# Nanobody substitutions against the RNA polymerase omega subunit

Target, DNA-directed RNA polymerase subunit omega from Campylobacterota: MQRMEEIAFKALNRVNNDRYLLANILFARIDELSKGAKPLVNMDVKKHKLTDIAMTEVAEGKIALSQIDQL

Starting nanobody, numbered sequentially along the chain: QVQLVESGGGSVQAGGSLRLSCAASGRDASKYDIAWFRQAPGKERENVAVISSSGGSTYYAESVKGRFTISRDNAKNTVYLQMNSLKPEDTAVYYCAARRPTPYLVLAPEGYDYWGQGTQVTVSS

Co-folded model of the target and the binder:
């Protein structure tokens, strides 16, 4: 089982280390999860924080930002 | 509620091009994020490309980036996948799928609520 520090690092890497964009994705996804959306990873909302679920979804590439060409 | 119908599949030689269409109908047909997925025999369904409901945001799988282009015409409620420089590895059944829009794009098939029946693309050497 990966530690959340490692998962957060992977998620941040997926957004090119842009913490602001990552936070915006997480807020939007947590809102959807709180309204009953099903997790896209094998994590139960009754056993895991929504922030941990959303972070893992980003880290595993289940959701993404729009592809803006990299600098 | 939306119904999706794919068309434009077929057989082509490597290096060729095809354009797939995903026609959406039903209430609010233009208000969905649309993704193309593909599934080769014995493999899991994988994301190819995603386009937001407005058309302002797109995502491409790395294996197709630079070769495939997703676009939409909301006046016709149709999303297109232009596939250029096709390779035998692109052979699969291609599906379009729809979900309600979010500020992010969903790449996992489990996040999509509406699915077409699929169209076969075959690329021969």
């Amino acid at each position: 089982m990966q530690r959340m520090e490692e998962i957060a690092f992977k998620a941040l890497n997926r957004v090119n280390n842009d913490r602001y964009l990552l936070a915006n994705i997480l807020f939007a996804r947590i809102d959807e999860l709180s309204k009953g959306a099903k997790p896209l990873v094998n994590m139960d909302v009754k056993k895991h924080k929504l922030t941990d679920i959303a972070m893992t979804e980003v880290a595993e590439g289940k959701i993404a930002l729009s592809q803006i060409d990299q600098l | 509620q939306v119904q999706l119908v794919e068309s434009g599949g077929g057989s082509v030689q490597a290096g060729g091009s095809l354009r797939l269409s995903c026609a959406a109908s039903g209430r609010d047909a233009s208000k969905y994020d649309i993704a193309w997925f593909r599934q080769a025999p014995g493999k899991e369904r994988e994301n190819v490309a995603v386009i937001s409901s407005s058309g302002g945001s797109t995502y491409y799988a790395e294996s197709v980036k630079g070769r495939f282009t997703i676009s939409r015409d909301n006046a016709k409620n149709t999303v297109y996948l232009q596939m250029n420089s096709l390779k035998p590895e692109d052979t699969a059944v291609y599906y379009c799928a729809a979900r309600r829009p979010t500020p992010y794009l969903v790449l996992a098939p489990e996040g999509y609520d509406y699915w077409g029946q699929g169209t076969q693309v075959t690329v021969s050497s």

All structures and binding outcomes here came from computation rather than measurement.

## Thr58 to Ser

Changing Thr58 to Ser in the binder's CDR2 left predicted binding essentially unchanged. Both residues hydrogen-bonded to target Gln67 backbone to backbone, an interaction that needs no threonine methyl group. The starting design remained the baseline.

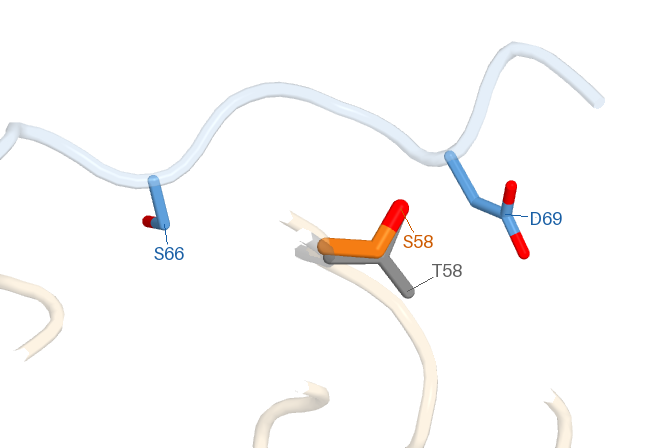
Thr58 to Ser near target Ser66 and Asp69, with the old side chain gray, the new one orange and target residues blue. Here and below, any dashes link polar atoms that lie close in one sampled model; the text follows the consensus of the predictions, so the two can differ.

## Pro103 to Lys and Ala108 to Val

This CDR3 mutant, with Lys103 and Val108, was predicted to bind about as tightly as the baseline. Lysine preserved proline's contact with target Ala28. Valine still lay against target Leu40 and Lys62 but lacked alanine's backbone hydrogen bond to Lys62, while binder Tyr104 gained packing against target Glu32. Neither substitution was kept.

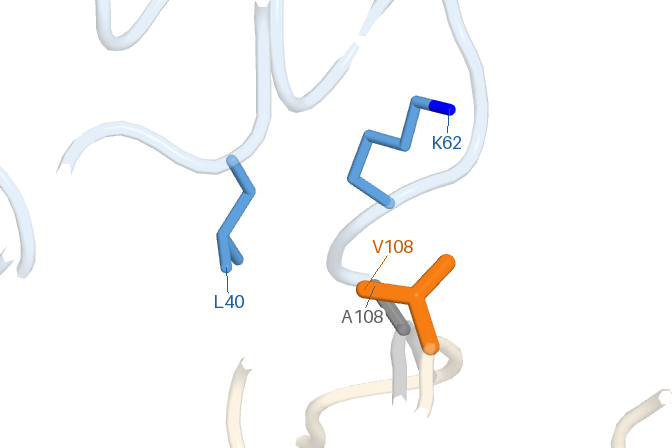
Ala108 to Val beside target Leu40 and Lys62.

## Asp33 to Asn, Leu105 to Pro and Leu107 to Val

Combining Asn33 in CDR1 with Pro105 and Val107 in CDR3 reduced predicted binding. Position 33 had no persistent target contact in either form. The backbone hydrogen bonds from 105 to target Ala64 and from 107 to target Lys62 survived, but proline leaned on Ala64 instead of Ser66, and the shorter valine lost target Ile63. Poorer side-chain fit may have been responsible, and the baseline stood.

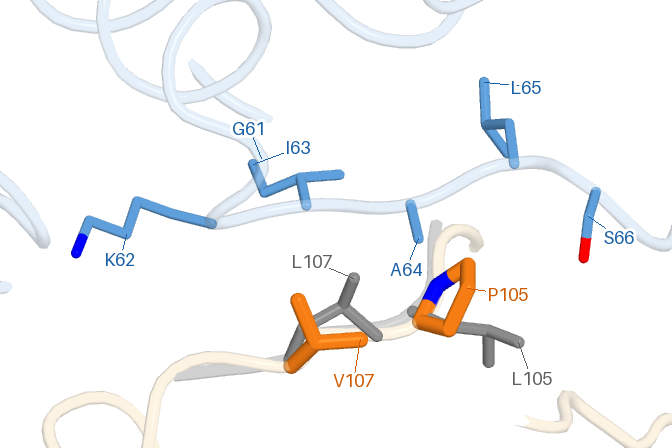
Leu105 to Pro and Leu107 to Val along target Gly61 through Ser66.

## Ala108 to Gln

With Ala108 changed to Gln, the nanobody was predicted to bind more weakly. Glutamine still touched target Leu40 and Lys62, and binder Glu110 reached target Lys38, but the backbone hydrogen bond to Lys62 disappeared. The valine mutant had lost that bond without a net penalty, so a long polar side chain may also have been a poor neighbor for leucine. Ala108 stayed.

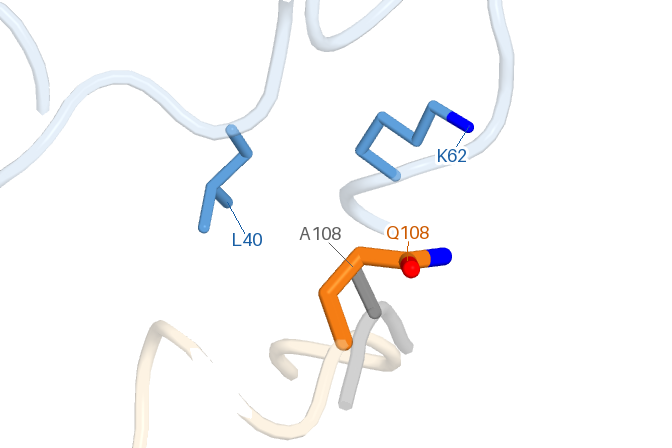
Ala108 to Gln beside target Leu40 and Lys62.

## Ala29 to Ser, Thr58 to Ser and Leu105 to Val

Predicted binding improved when Ser29, Ser58 and Val105 were introduced together. Binder position 29, in CDR1, had no lasting target contact before or after. Ser58 kept its backbone pairing with target Gln67 and added a hydrogen bond to target Asp69. Val105 preserved the backbone bond to target Ala64 and the contact with Ser66, although binder Leu107 lost target Ile63.

Valine favors an extended backbone and might have steadied this pairing, but no substitution could be credited individually, and Ser58 alone had been neutral. This mutant became the baseline.

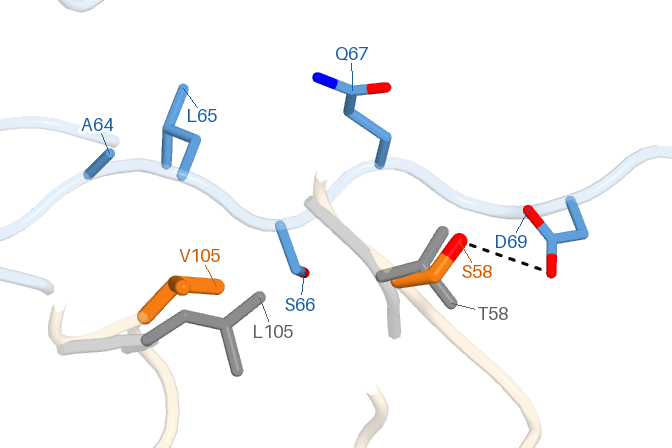
Leu105 to Val and Thr58 to Ser near target Ala64, Ser66, Gln67 and Asp69.

## Ser57 to Glu and Gly111 to Ala

The mutant carrying Glu57 in CDR2 and Ala111 in CDR3 was predicted to bind more weakly. Position 57 exchanged its contact with target Ile68 for packing and a hydrogen bond at target Ser66. Alanine rested against target Leu40, which glycine had only grazed. These gains did not explain the decline, though placing a negative charge near target Asp69 or losing glycine's flexibility might have. Both substitutions were dropped.

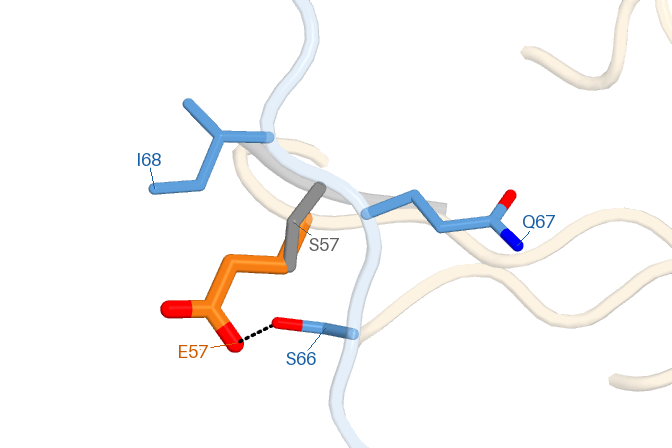
Ser57 to Glu near target Ser66, Gln67 and Ile68.

## Pro103 to Tyr and Val105 to Leu

Installing Tyr103 and restoring Leu105 sharply reduced predicted binding. Tyrosine contacted target Leu21, Asn24 and Ile25 in place of Ala28, while leucine made the same contacts as valine. Binder Leu107 regained target Ile63 and binder Ser57 engaged target Ser66 and Gln67, but Ser58 lost its backbone bond to Gln67. The bulky ring may have shifted the nanobody, although the reversal at 105 could also have contributed. The baseline was retained.

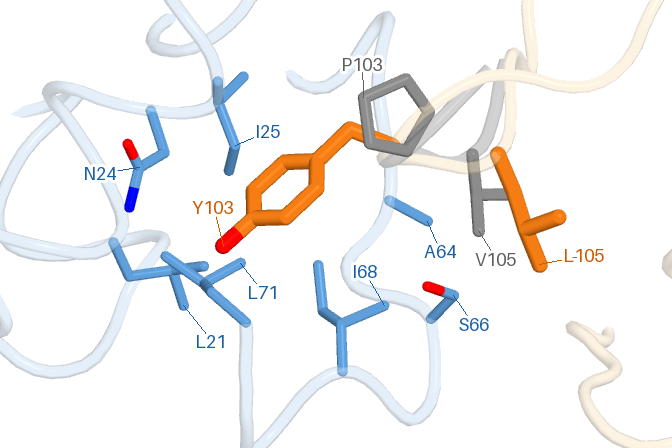
Pro103 to Tyr and Val105 to Leu, with target residues including Leu21, Asn24, Ile25, Ala64 and Ser66.

## Pro103 to Ser

The single substitution Pro103 to Ser gave a nanobody predicted to bind more tightly. Serine only brushed target Ala28, where proline had sat against it, so added contact was not the explanation. A small residue free of proline's ring constraint perhaps let neighboring Tyr104 settle more comfortably. Ser103 joined the baseline.

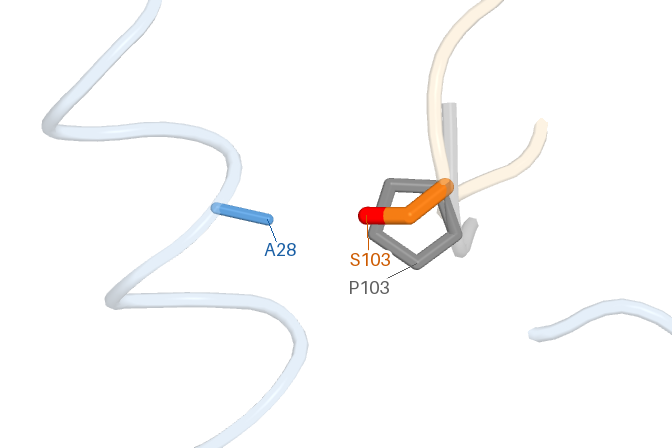
Pro103 to Ser beside target Ala28.

## Tyr104 to Ser and Val106 to Glu

Predicted binding fell steeply with Ser104 and Glu106, and the mutant could not be placed reliably on the target. In the baseline, Tyr104 nestled among target Ile25, Ala28, Arg29 and Ile63 and hydrogen-bonded to Arg29, while Val106 skimmed target Leu40, Lys62 and Ile63. Removing the ring and putting a charge beside hydrophobic residues could each have been costly. Neither change was adopted.

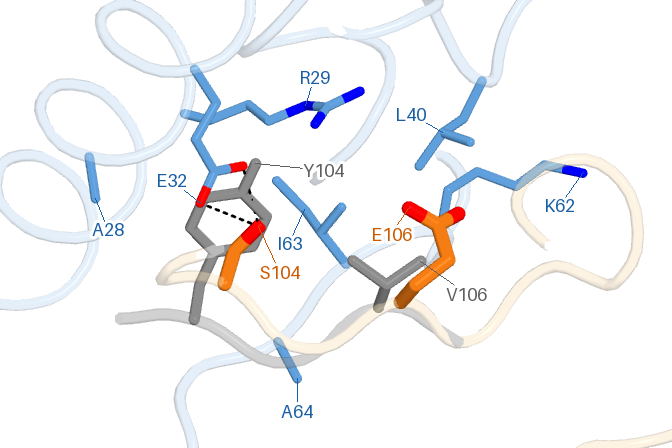
Tyr104 to Ser and Val106 to Glu, with target residues including Ala28, Arg29, Leu40 and Ile63.

## Tyr59 to Asn, Val105 to Met and Leu107 to Trp

A mutant with Asn59 in CDR2, Met105 and Trp107 was predicted to bind far more weakly, and its position on the target was uncertain. All the replaced residues had contacted target Ala64, with Val105 and Leu107 also supplying backbone bonds to Ala64 and Lys62. Losing an aromatic ring while enlarging its CDR3 neighbors plausibly disrupted this close fit. The baseline stood.

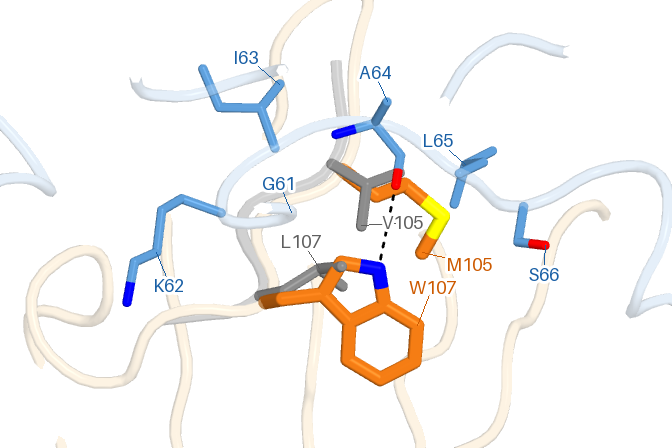
Val105 to Met and Leu107 to Trp along target Gly61 through Ser66.

## Gly56 to Leu and Tyr104 to Trp

Pairing Leu56 in CDR2 with Trp104 greatly reduced predicted binding and yielded no dependable model of the complex. Gly56 had made only glancing contact with target Ile68. Tryptophan is aromatic, but it is wider than tyrosine and lacks the hydroxyl, so it may have fitted poorly between target Arg29 and Ile63. Leucine's share of the loss was unresolved, and both were discarded.

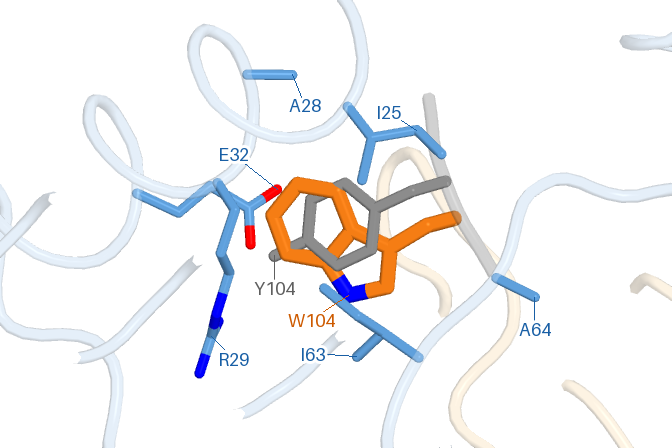
Tyr104 to Trp among target Ile25, Ala28, Arg29, Glu32, Ile63 and Ala64.

## Tyr104 to Phe, Leu107 to Val and Glu110 to Asn

The CDR3 combination of Phe104, Val107 and Asn110 was predicted to bind more weakly. Phenylalanine preserved tyrosine's packing but could not hydrogen-bond to target Arg29. Val107 held target Lys62 but lost Ala64, while Asn110 sat closer against target Leu40 than glutamate had. Elsewhere, binder Ser58 and Thr102 gained hydrogen bonds to target Gln67 and Glu32, respectively, and Val105 gained packing against Ala64. The missing hydroxyl or the shorter residue at 107 may have outweighed these additions. The mutant was set aside.

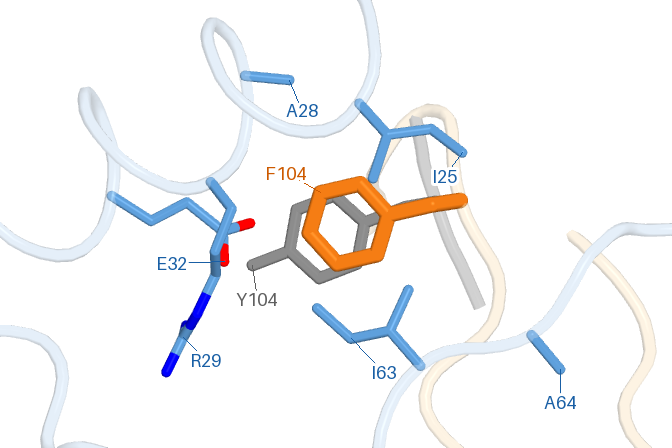
Tyr104 to Phe among target Ile25, Ala28, Arg29, Glu32, Ile63 and Ala64.

## Tyr59 to Ile and Tyr104 to Met

With Ile59 and Met104, predicted binding was much reduced. Isoleucine scarcely reached target Ala64 and Leu65. Methionine kept target Ile25 and Ile63 but traded Ala28 and Arg29 for Glu32, Ala64 and Leu65. Binder Thr102 and Ser103 formed hydrogen bonds to target Glu32, yet Ser58 lost its backbone bond to Gln67, Leu107 lost Ala64, and Ala108 lost Leu40. Such widespread changes suggested that one or both tyrosines helped position the whole interface. Both were retained.

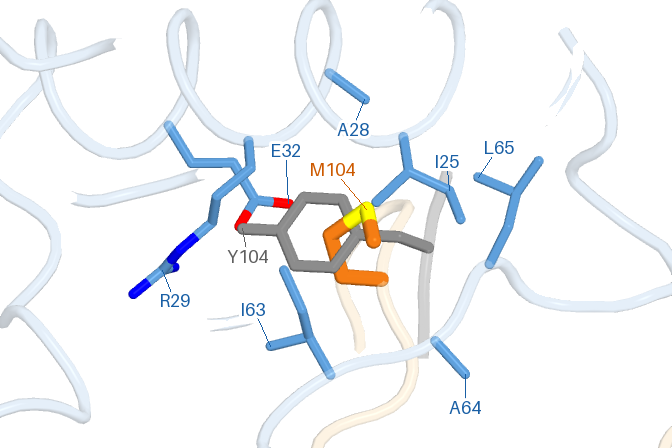
Tyr104 to Met, with target residues including Ile25, Arg29, Glu32, Ile63 and Leu65.

## Gly56 to Thr and Tyr59 to Trp

Predicted binding held about level with Thr56 and Trp59. Threonine lost glycine's faint contact with target Ile68, and tryptophan lay against target Gln67 instead of Ala64. Another aromatic ring thus seemed acceptable at 59, but the baseline did not change.

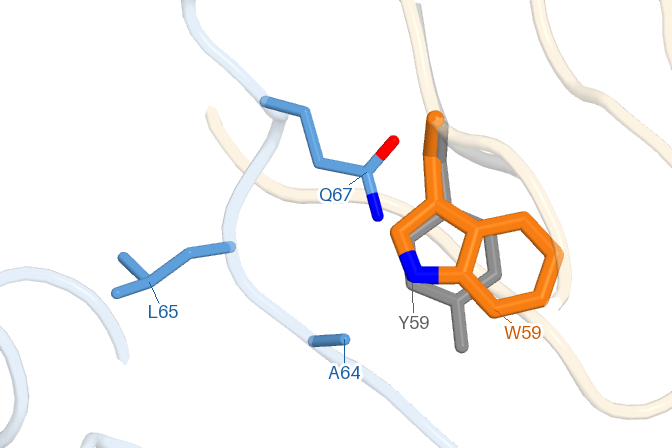
Tyr59 to Trp near target Ala64, Leu65 and Gln67.

## Ser58 to Ile, Ser103 to Thr and Tyr104 to Arg

The mutant bearing Ile58, Thr103 and Arg104 was predicted to bind much more weakly, with no trustworthy binding geometry. Ser58 had paired with target Gln67, and Ser103 had lain lightly against target Ala28. Arginine at 104 removed the ring and probably brought a positive charge toward target Arg29, a plausible liability, though the other substitutions prevented firm attribution. None was kept.

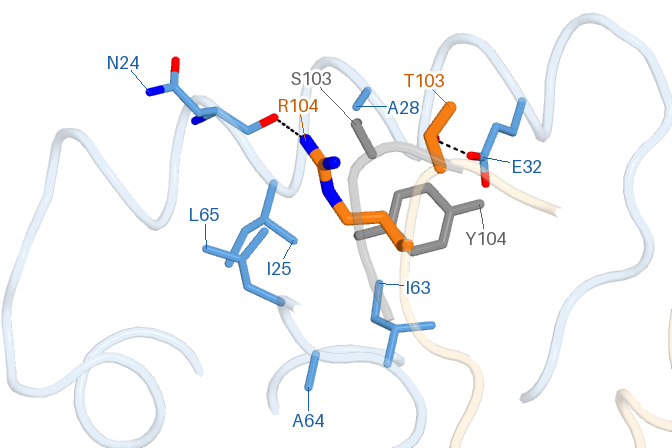
Ser103 to Thr and Tyr104 to Arg, with target residues including Asn24, Ile25, Ala28, Glu32 and Ile63.

## Ser58 to Thr and Ser103 to Ile

Restoring Thr58 alongside Ile103 reduced predicted binding. The backbone bond from 58 to target Gln67 persisted, and isoleucine made fuller contact than serine, reaching target Asn24 as well as Ala28. Since threonine and serine had earlier been interchangeable at 58, branched bulk at 103 was the likelier cause. Both serines stayed.

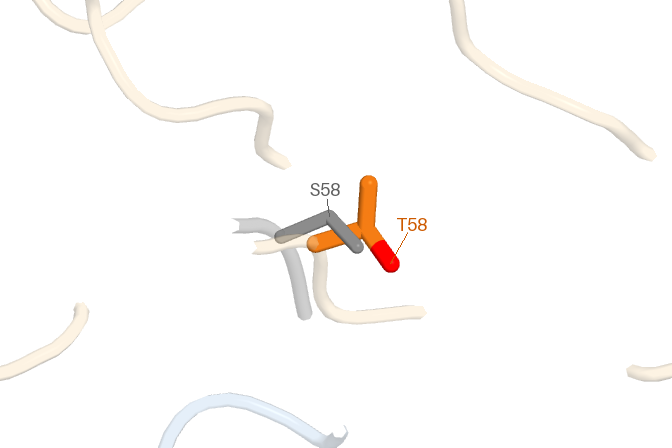
Ser58 to Thr, with no target residue close enough to be drawn.

## Pro109 to Ser

Replacing CDR3 Pro109 with Ser made no appreciable difference to predicted binding. Neither residue consistently touched the target, and the loop apparently did not depend on proline's rigidity here. The baseline kept Pro109.

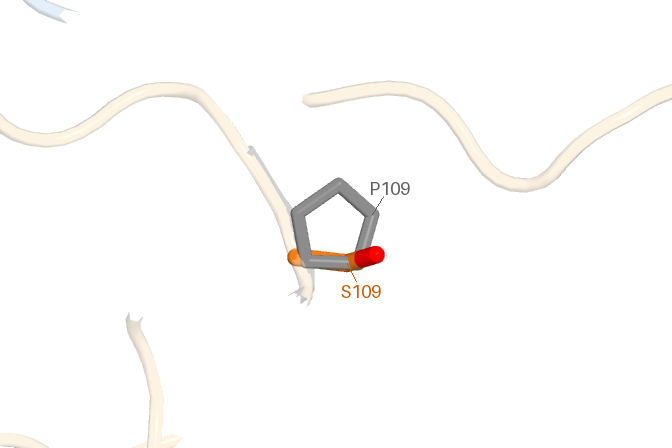
Pro109 to Ser, with no target residue near enough to show.

## Asp33 to Asn and Ser57 to Met

With Asn33 and Met57, the nanobody was predicted to bind more tightly. Position 33 again made no sustained target contact, while position 57 moved from target Ile68 to Ser66. Glutamate had reached Ser66 in a less favorable mutant, suggesting that an uncharged side chain suited this spot better. Removing the charge at 33 could also have helped indirectly. This mutant became the baseline.

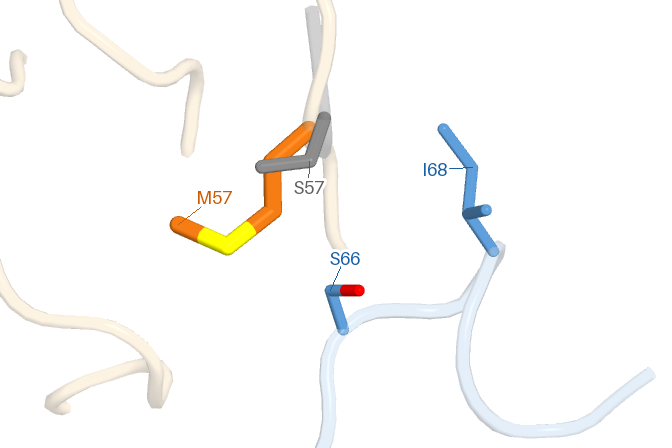
Ser57 to Met near target Ser66 and Ile68.

## The resulting nanobody

The best design carried Ser29, Asn33, Met57, Ser58, Ser103 and Val105. It had a confidently modelled interface and was predicted to bind far more tightly than the starting nanobody.

Final sequence: QVQLVESGGGSVQAGGSLRLSCAASGRDSSKYNIAWFRQAPGKERENVAVISSSGGMSYYAESVKGRFTISRDNAKNTVYLQMNSLKPEDTAVYYCAARRPTSYVVLAPEGYDYWGQGTQVTVSS

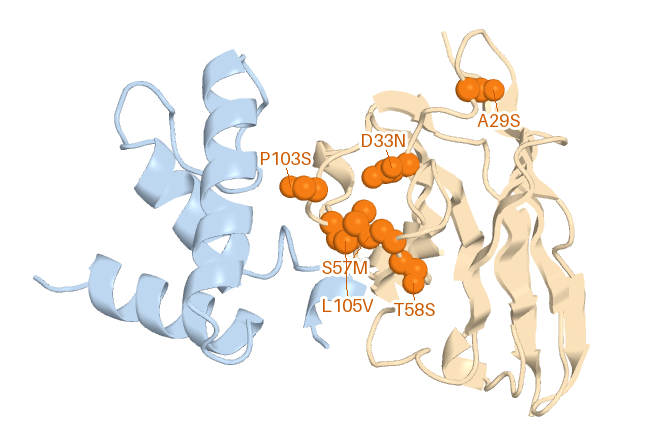
The whole final complex, with the target pale blue, the binder pale orange and side chains that differ from the start as orange spheres.

## What the target wants from a binder

The predictions favored backbone pairing with the target's Lys62 to Gln67 loop. Binder Leu107 and Ala108 bonded to Lys62, Val105 to Ala64, and Ser58 and framework Tyr60 to Gln67. The preferred side chains were compact and nonpolar at 105 and 108, leucine at 107, aromatic at 59, and uncharged methionine at 57, although most of these preferences came from combined substitutions.

Against the target's helix, the predictions favored Tyr104, whose ring fitted among Ile25, Ala28, Arg29 and Ile63 and which finally hydrogen-bonded to both Arg29 and Glu32. Every mutant replacing it fared worse, though each carried other changes. Binder Arg99, never varied, formed a salt bridge with target Glu32. Small, polar Ser103 gave the only improvement traceable to a single substitution.

The predictions argued against ringed or branched bulk in place of Ser103, glutamine at 108, and combinations that replaced Tyr104 or Leu107. Extra contacts were a poor guide, especially when they came at the expense of backbone pairing with the target loop.